The target is the LpdD-like chaperone-like domain-containing protein from Paenibacillaceae.

Target sequence: MGTFDDLELKAIRLGLDHLIVITGGAAHVGAASTSFPAANGAIETYTAAVPGHKEHLLTDGLADQISRQLGVTAVVVMGIHYDGLKPEEIEEISRRTERMVDSYIAEIKSANG

Starting nanobody, numbered sequentially along the chain: EVQLVESGGGLVKPGGSLRLSCAASGFTSNIDGMAWFRQAPGKEREFVSAIYVAGPTYYADSVKGRFTISRDNAKNSLYLQMNSLRAEDTAVYYCAAHSPKSKRGDYDYWGQGTLVTVSS

In silico complex, binder last:
């Protein structure tokens, strides 16, 4: 297995805003996070997590990152499930999803400038 | 590692204009968004305006239509054009910035502030 090579990011543009769906393995929606610039100048993040799922540990930061860098609303939905993950494999998934989001942000910044 | 220095504050009459500047130095490529905050005597610090490198701008309701934020990416500089100034605009104005690694929209970098006094 090119382990975790089935991780995939899909994006839908909603005007200026972004809806991001990240999937891998036996995918079921585990969490969704919404981040946006709030009236007080901070980026606020709200997360809904399905009980028993831990994707919110990743969606929270990924949505915040997109919103903070692009200055718009971002929603990240994640459904990632692999059996028997070791700690180092969980870290690898985290690094890969961060890289996928980094690449997406870079593509948007390039298209806008 | 990012340093922010504000300038342009001063004494101005009601209805007047001022332009604040904020020069950024250090690892400025790590900045995604910059903002102006202000703190009047005896009050909590409040948001004034923000601009993101990607383009979006935001304003507090109290300053919309009177203040304009802008950025010169080549000079790593942030500006706040303040028109139609009022006594309630009297405050120390702070430049702030956050990076991709900032937590939950926290501003990691702050200047020392520049005083704006609006008085007859």

Every structure and binding outcome here is predicted from modelled complexes, and none is measured.

Q: The binder's S102, in CDR3, hydrogen-bonds through its backbone to target R68. Would S102->D bind more weakly or more strongly than the starting design?

A: More weakly, by prediction, and no reliable pose emerges. Aspartate may disturb the loop, even with an arginine nearby. The starting design remains the parent sequence until a change improves on it.

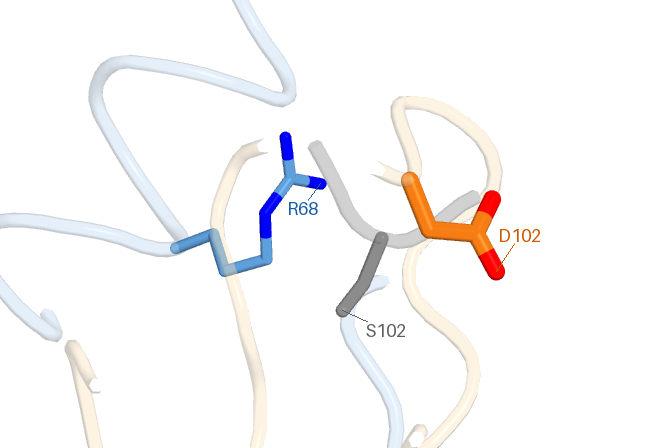
S102->D overlaid on the earlier pose near target R68, with the old side chain gray, the new one orange and target residues blue. Dashes in these pictures mark polar contacts in a single prediction; the discussion ignores those that don't recur across predictions.

Q: R104 in CDR3 grazes target I43, D64 and R68. If I order R104->W, should I expect better or worse binding?

A: Worse; predicted binding drops. The pose is uncertain, but tryptophan may be too bulky here.

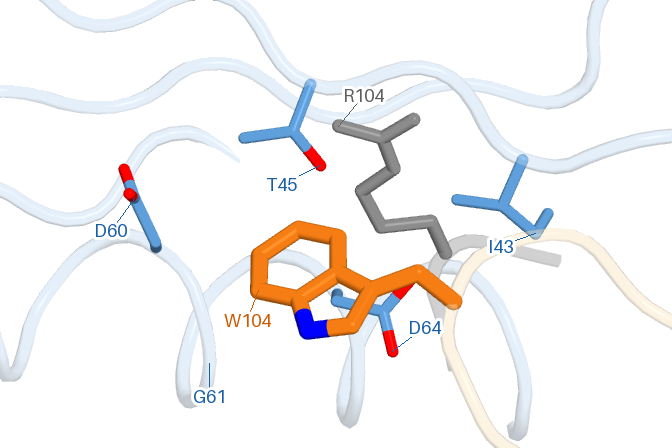
R104->W with target I43, T45, D60, G61 and D64.

Q: D32 in CDR1 and P100 in CDR3 both rest against target Q69, and D32 forms a salt bridge with target K109. Is D32->K/P100->M tighter, looser or the same?

A: Looser in the model, with no settled placement. Lysine might be repelled by target K109 or R68, though methionine could also be responsible.

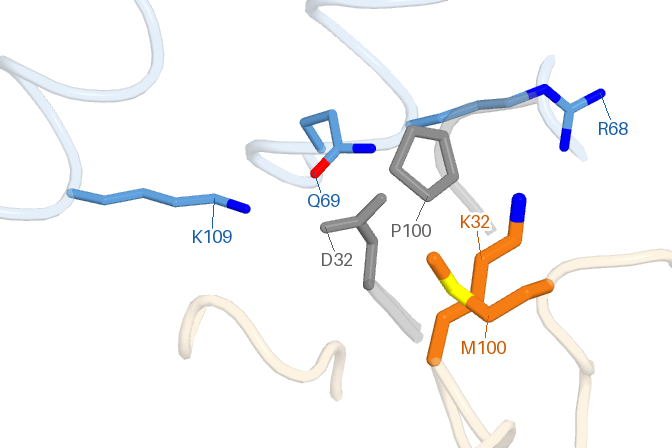
D32->K/P100->M with target R68, Q69 and K109.

Q: Y52 in CDR2 lies against target G71, and Y107 in CDR3 hydrogen-bonds to the backbone of target G41. Would Y52->E/Y107->H disrupt binding?

A: Yes, predicted binding suffers. The new contacts are unclear, and losing either tyrosine could account for it.

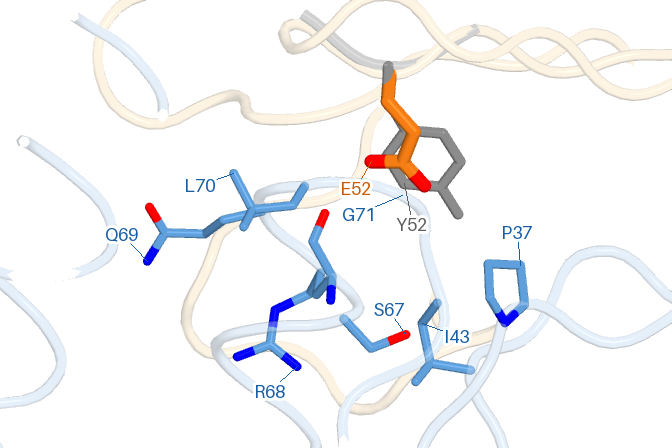
Y52->E overlaid on the earlier pose, with target P37, I43 and S67 through G71.

Q: Binder P100 sits against Q69 on a target helix. Is P100->A positive, negative or null for affinity?

A: Positive, by prediction, and A100 enters the parent sequence. Alanine only brushes target R68 and Q69, so contacts do not explain the gain. Removing proline may let CDR3 relax.

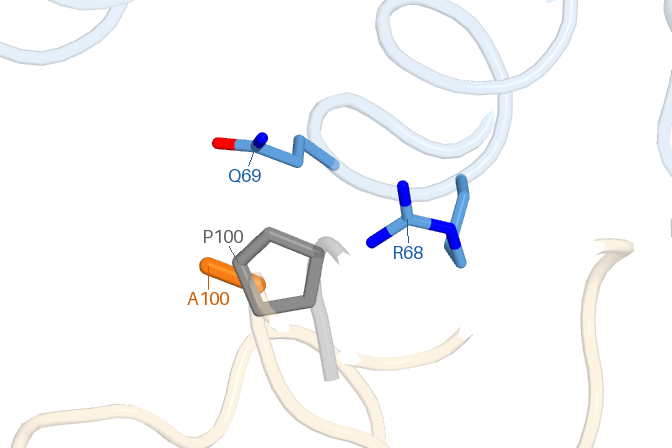
P100->A with target R68 and Q69.

Q: Y58 in CDR2 touches target P37 and G71 and hydrogen-bonds to the G71 backbone. Where does Y58->I stand against the parent sequence?

A: Far behind in predicted binding, with no dependable pose. Isoleucine lacks the ring and hydroxyl that probably anchor this patch.

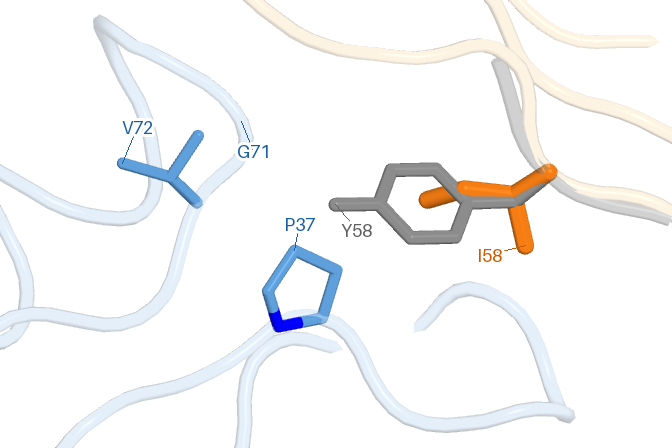
Y58->I with target P37, G71 and V72.

Q: K101 in CDR3 makes no consistent contact with the target. Would K101->W bind more weakly or more strongly?

A: Much more weakly, the model suggests, and it cannot place the binder reliably. Contacts offer no explanation, though a large ring might distort the loop.

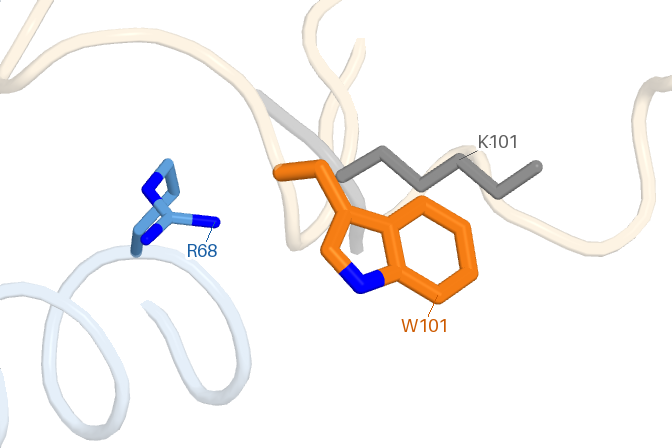
K101->W with target R68.

Q: H98 in CDR3 leans on target R68. Would H98->L be a better or worse binder to order?

A: Better; predicted binding improves, and L98 is kept. Leucine still meets R68, perhaps suiting the hydrocarbon stretch of that side chain. Binder D32 now lies against R68 and moves its salt bridge there from target K109. Binder Y52 gains contact with target P37, while binder P56 and Y58 lose their packing against target V72 and G71, respectively.

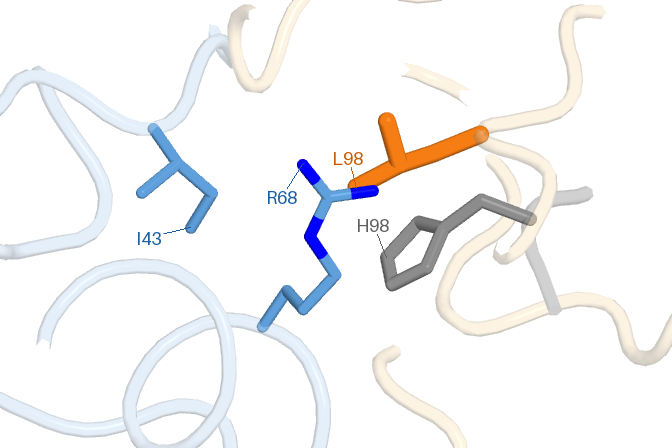
H98->L with target I43 and R68.

Q: Binder Y107 rests on target G41 and hydrogen-bonds to its backbone. What is the verdict on Y107->W: tighter, looser or the same?

A: Looser, as computed. Tryptophan keeps the hydrogen bond but loses the packing, and binder G105 loses its backbone bond to target I43. Binder P56 and Y58 regain their lost contacts, apparently without compensating. The larger ring may nudge CDR3 off the target strand.

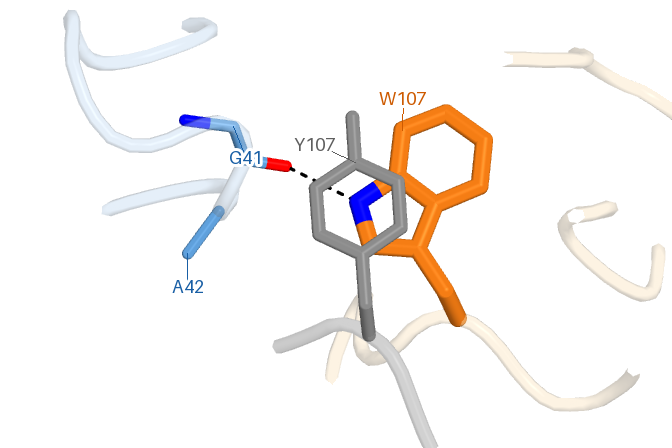
Y107->W with target G41 and A42.

Q: Binder Y58 touches target P37 and bonds to the G71 backbone, while binder S102 bonds to target R68. Does Y58->W/S102->D rate as positive, negative or null?

A: Strongly negative for predicted affinity, with the pose unresolved. S102->D hurt an earlier parent sequence less, which suggests, without proving, that tryptophan is a poor substitute for Y58.

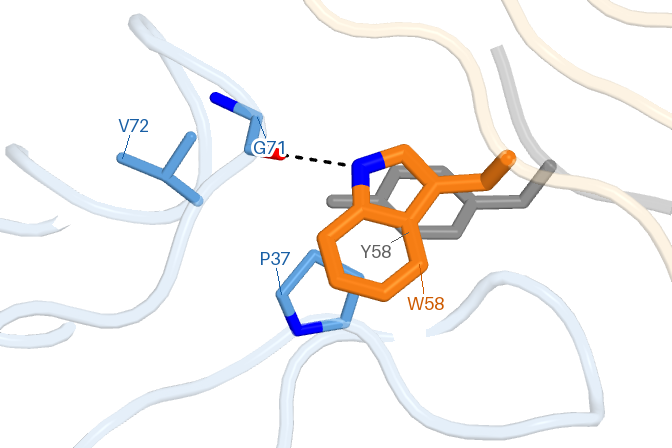
Y58->W with target P37, G71 and V72.

Q: V53 in CDR2 contacts target Q69, and binder S102 has its backbone bond to target R68. Would V53->I/S102->I disrupt binding?

A: Yes, severely in the prediction, and no trustworthy arrangement appears. Either larger side chain might crowd the target helix.

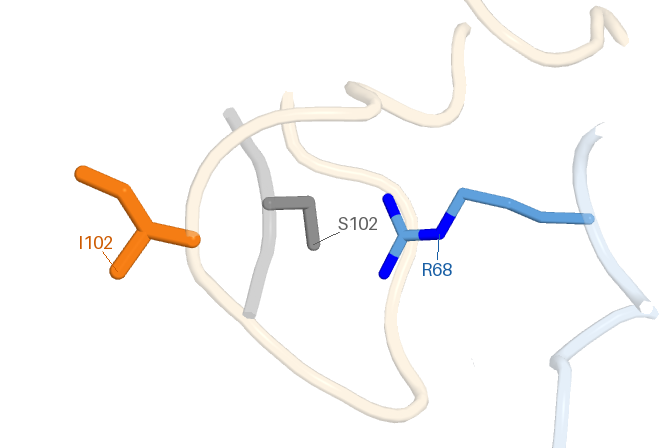
S102->I overlaid on the earlier pose, with target R68.

Q: Binder R104 skims target I43 and R68, and binder G105 pairs backbone to backbone with I43. Where does R104->W/G105->Y stand against the parent sequence?

A: Far behind, by prediction, with no clear pose. R104->W is already unfavorable alone, and replacing glycine may also block a backbone shape needed for that pairing.

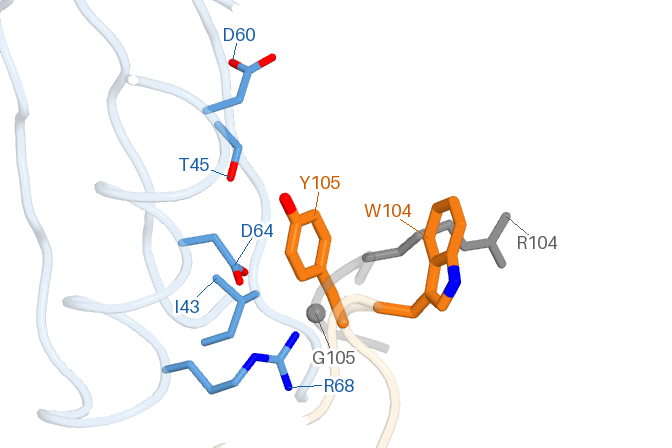
R104->W/G105->Y with target I43, T45, D60, D64 and R68.

Q: With L98 now in place, binder Y58 still meets target P37 and the G71 backbone. Would Y58->I be weaker or stronger in this round?

A: Much weaker again in the model, which finds no convincing placement. A hydrophobic side chain alone seems unable to replace this tyrosine.

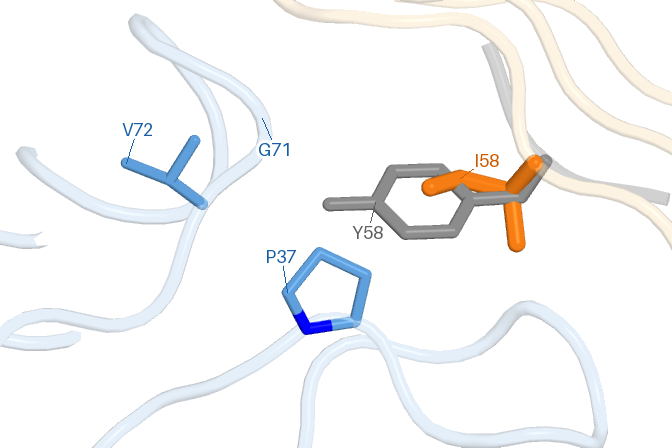
Y58->I with target P37, G71 and V72.

Q: Binder Y107 both touches and hydrogen-bonds to target G41. If I order Y107->K, is binding likely to be better or worse?

A: Far worse; predicted binding falls and the pose becomes uncertain. Flexible lysine probably cannot reproduce the fit of tyrosine's ring and hydroxyl.

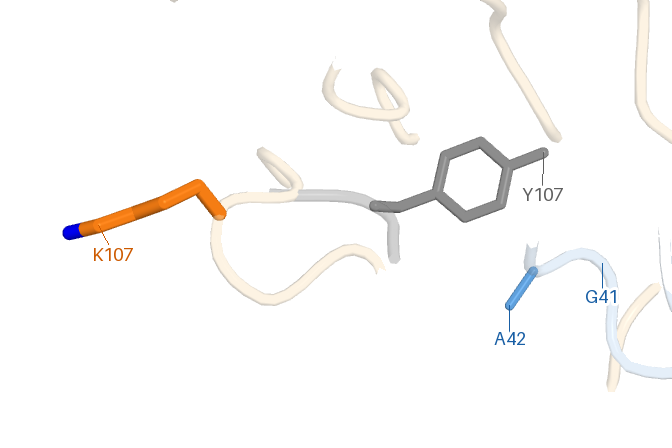
Y107->K overlaid on the earlier pose, with target G41 and A42.

Q: Binder R104 has only glancing contact with target I43 and R68. Is R104->H tighter, looser or the same?

A: Tighter, as modelled, so H104 joins the parent sequence. Histidine merely grazes target I43, D64 and R68, leaving the gain unexplained by contacts. A compact ring may fit where tryptophan does not.

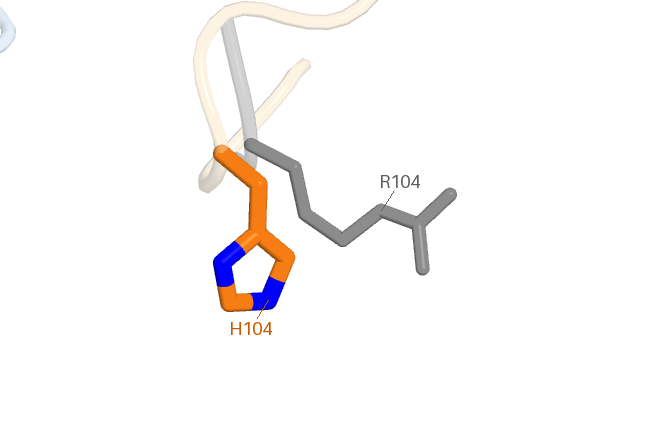
R104->H, with no target residue near enough to draw.

Q: P56 in CDR2 nestles against target L70 and G71. Would you rate P56->L positive, negative or null?

A: Strongly negative for computed affinity, and the new contacts cannot be trusted. Proline's small, rigid ring may shape CDR2 to fit the end of the target helix.

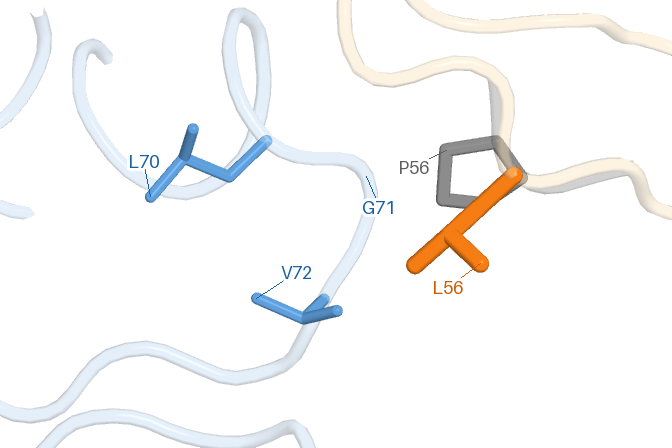
P56->L with target L70, G71 and V72.

Q: K103 in CDR3 lightly touches target R68. Would K103->D disrupt binding?

A: Yes, binding is predicted to weaken. Aspartate touches R68 just as lightly and gains no salt bridge, so the contacts do not reveal the cause.

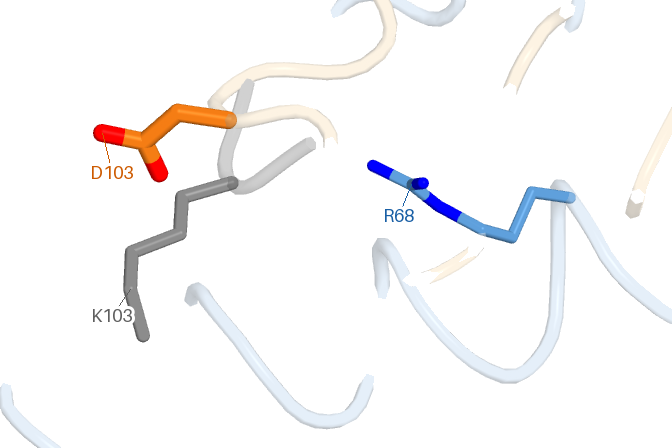
K103->D with target R68.

Q: Binder D32 lies against target R68 and forms a salt bridge with it, while D106 in CDR3 brushes target A42. Where does D32->V/D106->G stand against the parent sequence?

A: Ahead in predicted binding, and both changes are kept. Valine contacts R68 without the salt bridge, and glycine grazes A42 and R68. The backbones of binder A100 and H104 gain hydrogen bonds to target Q65 and R68, respectively, and binder P56 regains target V72. Binder Y52 loses its packing with R68, S102 its bond to R68, and V53 its contact with target Q69. Glycine may let CDR3 resettle while valine suits the arginine's stem, but neither can be credited alone.

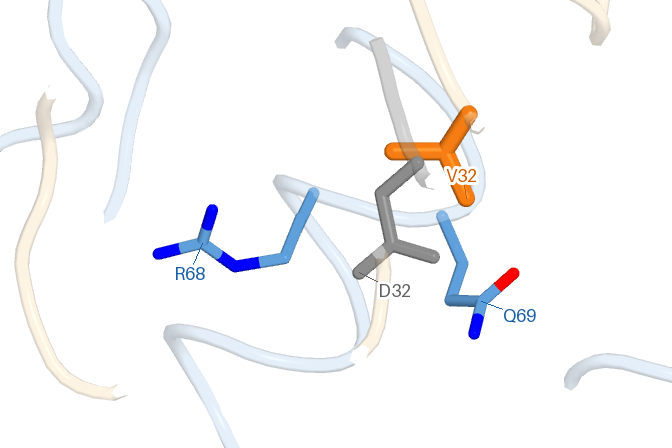
D32->V with target R68 and Q69.

The best design overall carries D32->V/H98->L/P100->A/R104->H/D106->G. It is predicted to bind far better than the start, with moderate confidence in the modelled interface.

Final sequence: EVQLVESGGGLVKPGGSLRLSCAASGFTSNIVGMAWFRQAPGKEREFVSAIYVAGPTYYADSVKGRFTISRDNAKNSLYLQMNSLRAEDTAVYYCAALSAKSKHGGYDYWGQGTLVTVSS

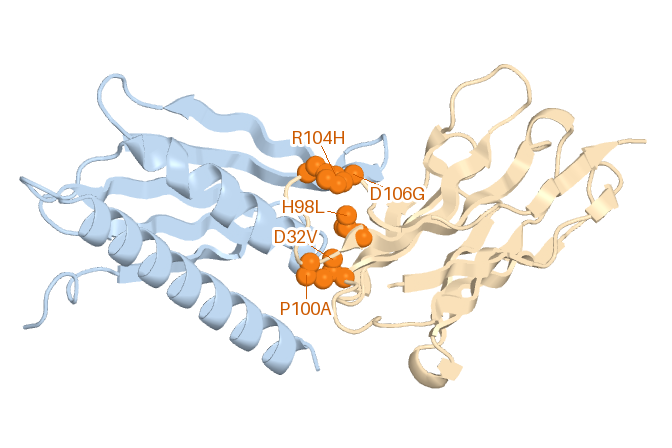
The final complex, with the target pale blue, the binder pale orange and the side chains that differ from the start as orange spheres.

Against this target, the predictions favor tyrosines at binder positions 58 and 107, hydrogen-bonded to the backbones of target G71 and G41. Binder Y52, A54 and P56 cover the patch formed by target P37, I43 and L70 through V72, while framework F47 meets target N40 and G41.

Around target R68, they favor modest hydrophobic side chains: leucine at binder position 98, and valine at 32 when paired with glycine at 106. CDR3 bonds largely through its backbone, to target I43, Q65 and R68, and fares best with alanine at 100, histidine at 104 and glycine retained at 105.

They disfavor the tested replacements for binder P56, Y58 and Y107, as well as tryptophan at 101 or 104. Aspartate at 102 or 103 also lowers predicted binding, however inviting the target's nearby arginine looks.